Designing an antibody against a HypC family chaperone

Let us begin with an arginine. It sat on a strand of our target, a bacterial HypC/HybG/HupF family hydrogenase formation chaperone, and met the starting antibody Fv with both its backbone and its charged side chain. Nothing here was measured at the bench: all structures and effects on binding were computed.

The target: MCLGVPGRIVAIRDAARALAIVDMGGVRREVNILCILDDDRAAVDCVGDWVLVHVGFAMSRIDEGEARRTLALLAEMGEGTEDDS

The starting antibody: VH: DVQLQESGPSLVKPSQTLSLTCSVTGDSITSDGWSWIRKFPGNRLEYMGYVDFDGDTDYNPSLKSRISITRDTSKNQYYLDLNSVTTEDTATYYCANLIDGYWGQGTLVTVSA VL: DIVLTQSPATLSVTPGNSVSLSCRASQSVYGLLHWYQQKSHESPRLLIKFATQSASGIPSRFSGSGSGTDFTLSINSVETEDFGMYFCQQAYQGPYTFGGGTKLEIK

Modelled complex:
Amino acid sequence: MCLGVPGRIVAIRDAARALAIVDMGGVRREVNILCILDDDRAAVDCVGDWVLVHVGFAMSRIDEGEARRTLALLAEMGEGTEDDS
Amino acid sequence: DVQLQESGPSLVKPSQTLSLTCSVTGDSITSDGWSWIRKFPGNRLEYMGYVDFDGDTDYNPSLKSRISITRDTSKNQYYLDLNSVTTEDTATYYCANLIDGYWGQGTLVTVSA
Amino acid sequence: DIVLTQSPATLSVTPGNSVSLSCRASQSVYGLLHWYQQKSHESPRLLIKFATQSASGIPSRFSGSGSGTDFTLSINSVETEDFGMYFCQQAYQGPYTFGGGTKLEIK
């Protein structure tokens, strides 16, 4: 499955373990952000970034516009079966 | 917006269990993580522990097995139990969300015979 | 545990002057350091998060700088309402720890 849920990194839980707190639609969850780190960018530099989260992992960084479009798509997909707005 | 309020006894005898309640309004405790911090006489702050959004806990090793943090999601409350207290546990106890910087008013607990 | 050492322990200042408060970590916490103010009979108030970012509603006279092990809280043109205790807190590694505090008092 390639579809991720957008969330925004709001805090670092444990930088050595690459664990962050991500706000996904008002619910905060612990997320592993190792895959979006690189040599020039420490975990603290990722606070405020939007990410796509899948099964507890941040799969990629996305911009705010992309995040909003993805959230809108997820809301549309949920209207026929559940209320998720 | 989010408000936290500590409650519990202000006086506890040595060797007893100190039990405090934090009542949270403005957000569900299952949507975030919640901490207990205490401030000793002389202004030293100590992080005691944390209960996360799934109910898992993380405790300061300095408190070893004396500490327990639990929650009741139906009441939107979380709790501190500190066993076998001594006069060295006299402090002002705060509940807090350290991510957003929300703190309760604090409650002074004196441990004295 | 990461030890945070704050200096000076007490800082006396005349309102209108500027001051700097130091927090030094026993190991790098990168930029994961927060500053709190606590006035008498009040709860701690978050001033600066992530070393340099002002928390919501904090006057611009408060600013933070530093990274790694050396951090500074600066108060430009101290006001009478600013007297009280100031604490740093690291958010890099559990258990989170606080500095011993700096008392800011009127000269």

Numbering is sequential along each chain, with no antibody scheme applied. Our arginine, target Arg28, formed salt bridges with heavy-chain Asp32 and Asp100 and a backbone hydrogen bond with heavy-chain Ser31. Target Arg13 lay against heavy-chain Tyr50 and paired with heavy-chain Asp58, while the light chain covered target Ile12, Ala15, Val44 and Val47. In each round, a script made one replacement in the parent sequence, meaning the best design up to that point.

1. Light-chain L32W came out far behind in the prediction. The leucine, in CDR-L1, had nestled against target Ile12 and Val44, and with tryptophan there the antibody could not be placed reliably. Both side chains are hydrophobic, so the likely trouble was size and shape.

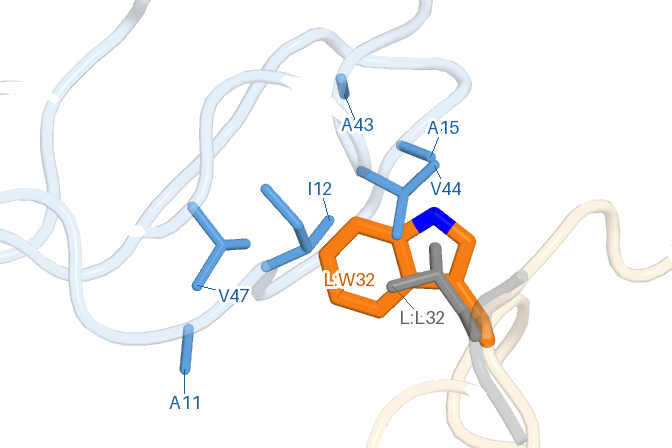
Light-chain L32W is laid onto the parent's pose near target Ile12 and Val44, with the old side chain gray, the new one orange and target residues blue. Dashes in these pictures mark polar contacts in a single prediction; the text goes by what most predictions agree on, which may be fewer bonds.

2. Heavy-chain Y50T was predicted to weaken binding. This CDR-H2 tyrosine had rested against target Arg13, and an aromatic ring offers an arginine a broad, flat surface. The variant's pose was uncertain, but threonine was probably too short to do the same.

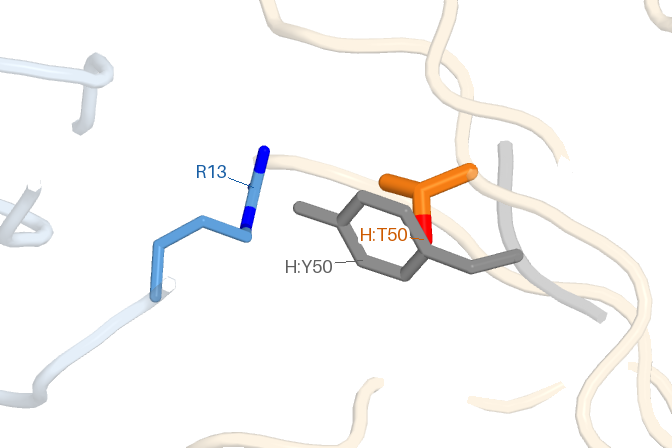
Heavy-chain Y50T is shown beside target Arg13.

3. With light-chain G31E, computed binding went down sharply. The CDR-L1 glycine had only grazed target Val44, and the variant gave no dependable structure, so the contacts explain little. Perhaps a charged side chain fitted poorly beside that valine and the target's acidic Asp45.

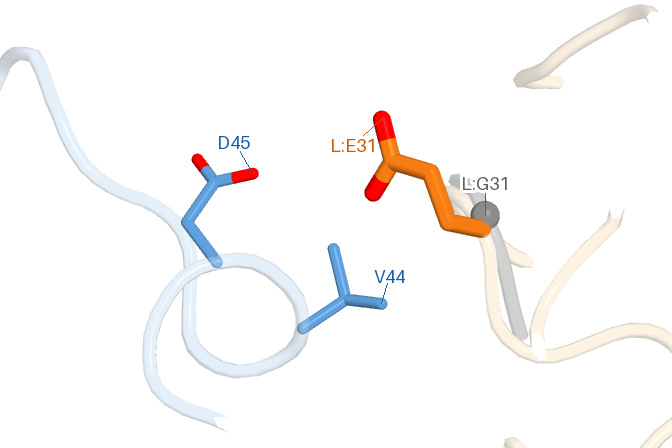
Light-chain G31E is overlaid on the parent's pose, with target Val44 and Asp45.

4. Heavy-chain Y50G was predicted to diminish binding greatly. Glycine left no side chain where the ring had supported target Arg13, and no clear pose emerged. Why a larger loss than with threonine? Possibly the gap was bigger and the backbone looser.

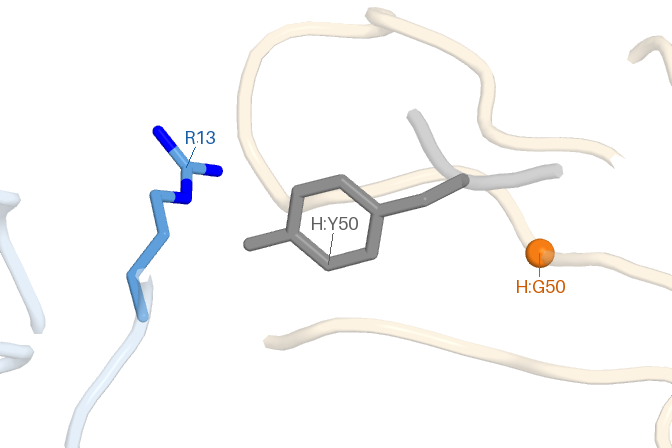
Heavy-chain Y50G appears with target Arg13.

5. Computed binding fell steeply with heavy-chain I99S. From CDR-H3, the isoleucine had pressed against target Ala11 and Ile21, a nonpolar patch on the strands. The new complex was uncertain, but small, polar serine presumably could not cover that patch.

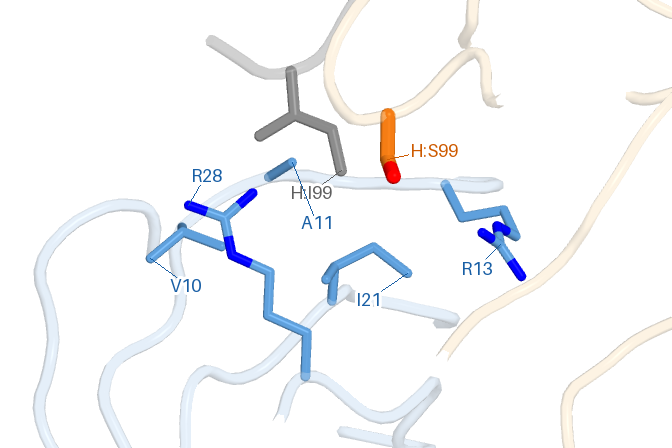
Heavy-chain I99S is shown among target Val10, Ala11, Arg13, Ile21 and Arg28.

6. Heavy-chain D100E, also in CDR-H3, came out far behind the parent sequence in the prediction. The aspartate had formed a salt bridge with target Arg28; glutamate kept the charge, yet yielded no trustworthy pose. We can infer that the carboxylate's placement mattered, down to one extra methylene.

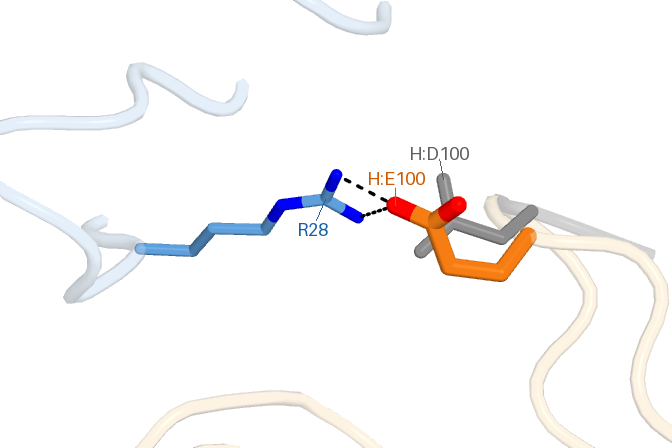
Heavy-chain D100E is drawn next to target Arg28.

7. Heavy-chain D32E was predicted to diminish binding. This CDR-H1 aspartate had both leaned on target Arg28 and paired with its charge. The variant's arrangement remained unclear, though a longer acid may have been unable to do both at once.

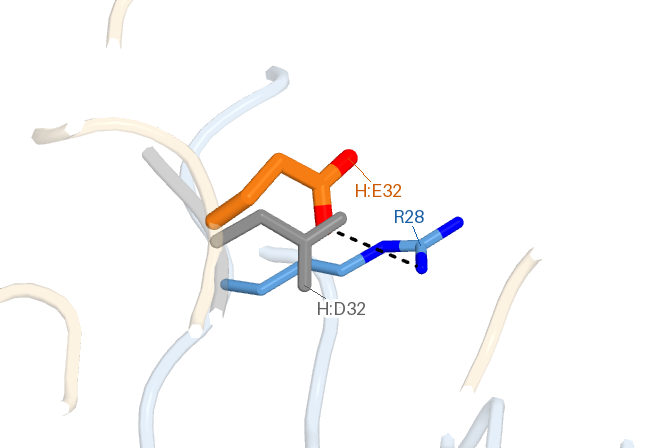
Heavy-chain D32E is shown with target Arg28.

8. At the same position, heavy-chain D32Y sent computed binding far down. Tyrosine can lie against an arginine, but it cannot replace the aspartate's salt bridge to target Arg28. No reliable pose was found, and lost charge and added bulk were both plausible causes.

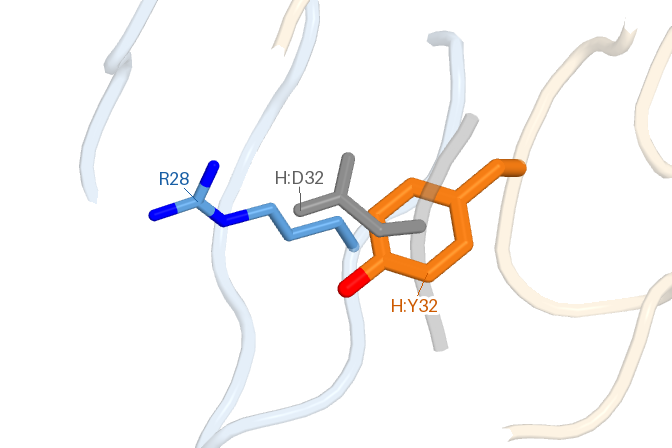
Heavy-chain D32Y appears beside target Arg28.

9. Heavy-chain F53R was predicted to weaken binding severely. The CDR-H2 phenylalanine had stretched along target Arg28, Arg29 and Glu30. The replacement, which left the pose in doubt, removed that ring and probably brought a positive charge too near the target's arginines.

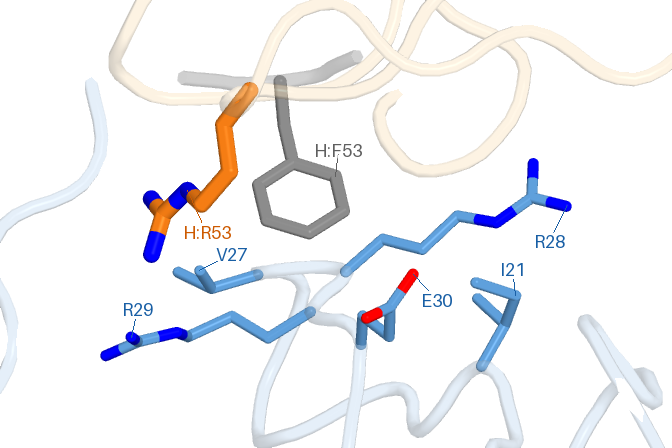
Heavy-chain F53R is shown alongside target Arg28, Arg29 and Glu30.

10. In this round's prediction, heavy-chain D32L came out far behind. Leucine branches as aspartate does but has no charge to offer target Arg28, and the complex could not be modelled with confidence. Since glutamate had cost less than leucine or tyrosine, this position seemed to need an acid, preferably a short one.

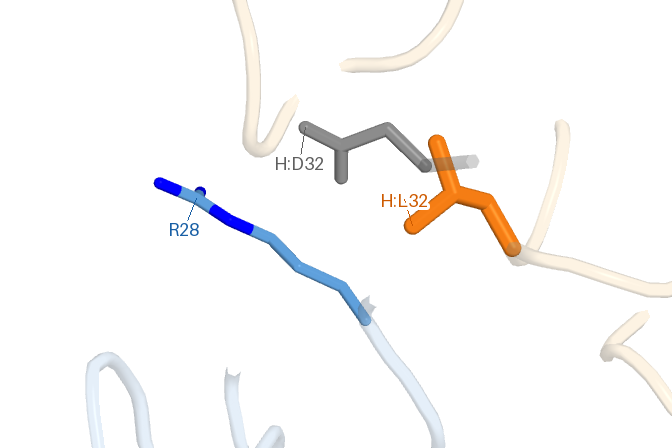
Heavy-chain D32L is drawn with target Arg28.

11. Computed binding went down with heavy-chain Y50Q. The ring against target Arg13 was gone again, and the pose was unsettled. Glutamine, like threonine, cost less than glycine, suggesting that a polar side chain could stand in for tyrosine only in part.

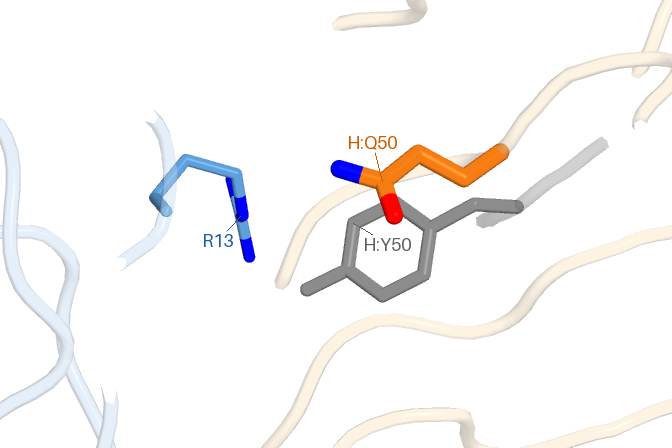
Heavy-chain Y50Q is shown near target Arg13.

12. Light-chain L32Y was predicted to diminish binding markedly. No dependable arrangement replaced the leucine's fit against target Ile12 and Val44. Taken with tryptophan, the result suggested a space suited to an aliphatic side chain and too tight for large rings.

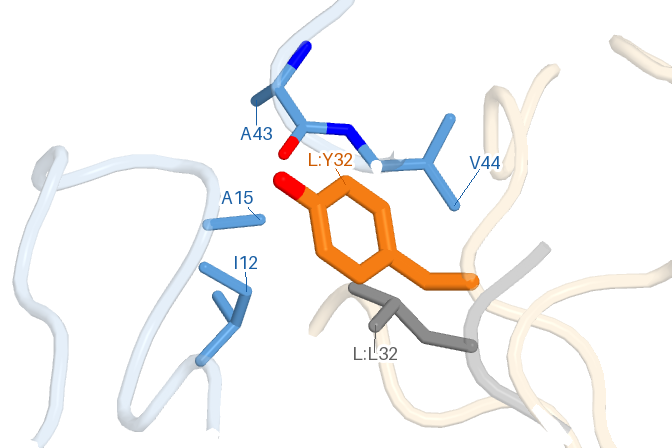
Light-chain L32Y appears among target Ile12, Ala15, Ala43 and Val44.

13. Light-chain G94N was predicted to strengthen binding greatly. The CDR-L3 glycine had made no lasting contact, whereas asparagine hydrogen-bonded to target Arg13, lay against target Asp14 and made a backbone hydrogen bond with it. Its small amide plausibly suited this polar spot, where a strand gives way to a loop. Elsewhere, light-chain Tyr96 traded its hydrogen bond to the backbone of target Arg13 for packing against that residue, and heavy-chain Phe53 lost its packing with target Arg28 and Glu30. This variant became the parent sequence.

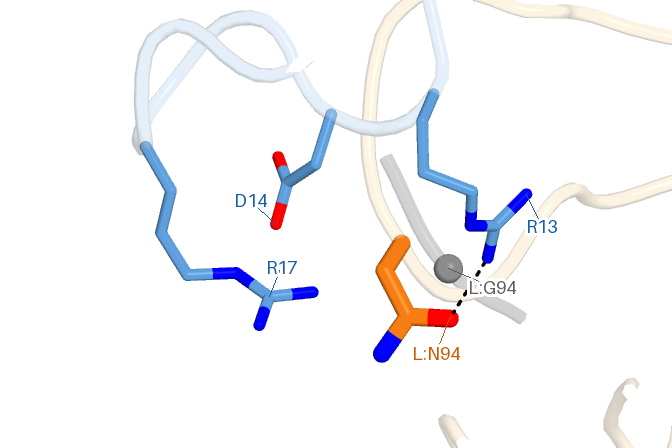
Light-chain G94N is shown with target Arg13, Asp14 and Arg17.

14. Next door, light-chain Q93L came out ahead in the prediction. Glutamine had merely brushed the target from Arg13 to Ala16, while leucine settled onto target Ala15 and Ala16, whose methyl groups likely preferred a nonpolar neighbour. In addition, light-chain Tyr92 gained contact with target Val44, and heavy-chain Asp52 met target Glu30 and hydrogen-bonded to its backbone. The replacement was carried forward alongside G94N.

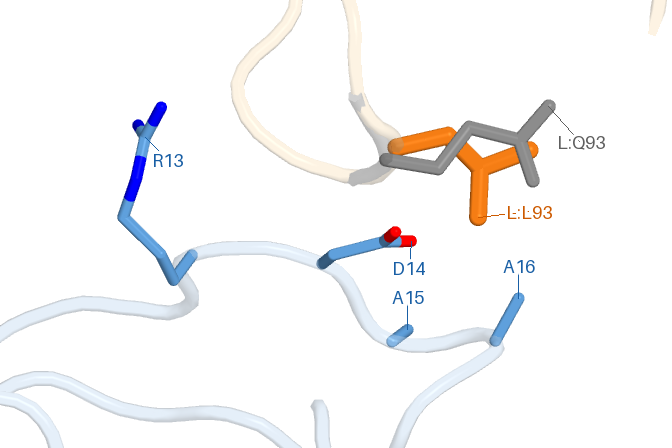
Light-chain Q93L is drawn beside target Arg13, Asp14, Ala15 and Ala16.

15. Light-chain Y30G was predicted to boost binding. In the parent sequence, this CDR-L1 tyrosine had rested on target Val44, which glycine hardly reached, so the contacts do not explain the gain. Shedding the ring may have let the loop sit more comfortably. This replacement joined the other two.

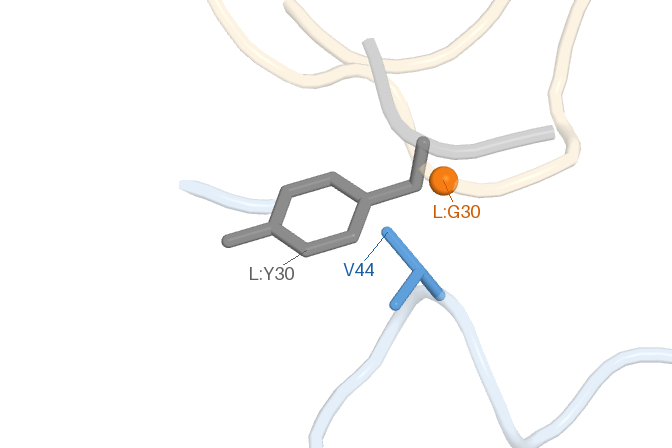
Light-chain Y30G appears next to target Val44.

16. With heavy-chain D100W, computed binding dropped a long way. Tryptophan removed the charge that had paired with target Arg28, and no convincing pose remained. Together with the glutamate result, this pointed to a need for both the charge and the compactness of aspartate. The parent sequence stayed as it was.

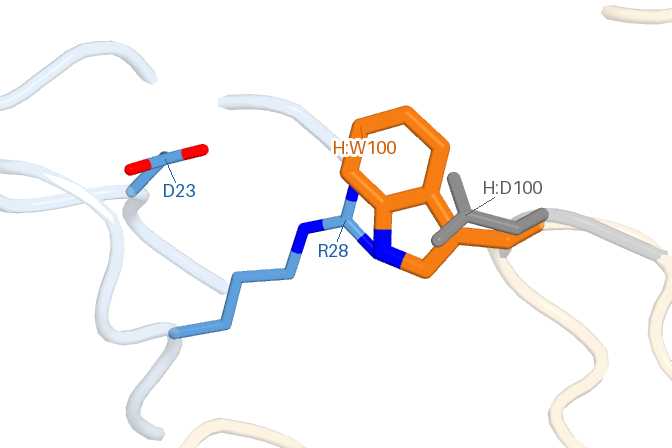
Heavy-chain D100W is laid onto the parent's pose, with target Asp23 and Arg28.

The best design overall carried light-chain Y30G, Q93L and G94N with an unchanged heavy chain, and it came out far ahead of the starting antibody in the prediction.

Its sequence: VH: DVQLQESGPSLVKPSQTLSLTCSVTGDSITSDGWSWIRKFPGNRLEYMGYVDFDGDTDYNPSLKSRISITRDTSKNQYYLDLNSVTTEDTATYYCANLIDGYWGQGTLVTVSA VL: DIVLTQSPATLSVTPGNSVSLSCRASQSVGGLLHWYQQKSHESPRLLIKFATQSASGIPSRFSGSGSGTDFTLSINSVETEDFGMYFCQQAYLNPYTFGGGTKLEIK

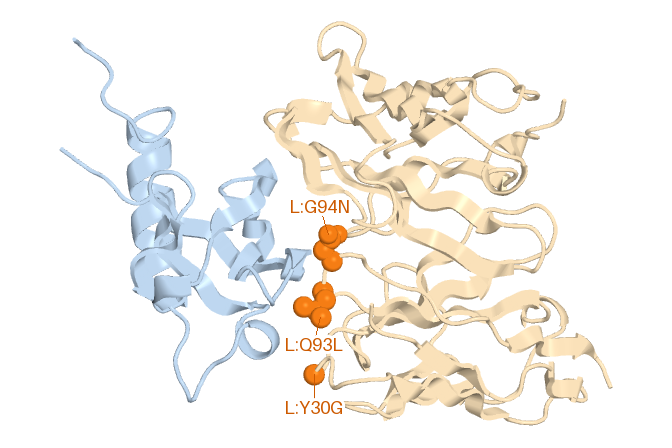
The whole final complex is shown with the target pale blue, the antibody pale orange and the replacements Y30G, Q93L and G94N in the light chain marked as orange spheres.

This complex was modelled with confidence, although some details had shifted along the way. Light-chain Asn94 kept its contacts with target Asp14 but no longer hydrogen-bonded to target Arg13, which had such a bond with heavy-chain Tyr47 in the framework. Heavy-chain Asp58 paired with target Arg17 as well as Arg13. Heavy-chain Asp52 and Asp58 both lay near the like charge of target Glu30, a possible liability that no round tested.

So what did this target want from a binder? Around its Arg28, the predictions favored short acids at heavy-chain positions 32 and 100. Against its Arg13, they favored the tyrosine ring at heavy-chain 50, and beside its Arg29, phenylalanine over arginine at heavy-chain 53. Its nonpolar patches were best served by aliphatic side chains: heavy-chain Ile99 on target Val10, Ala11 and Ile21, light-chain Leu32 on target Ile12 and Val44, and light-chain Leu93 on target Ala15 and Ala16. The predictions also favored a small amide at light-chain 94, facing target Asp14, and, for less obvious reasons, glycine at light-chain 30.

They argued against lengthening or neutralizing the acids around target Arg28, trimming heavy-chain Tyr50 or Ile99, and placing glutamate at light-chain 31 or a large ring at light-chain 32. On the whole, they favored preserving the heavy chain's existing fit and adding matching chemistry where CDR-L3 lay near the target but had scarcely engaged it.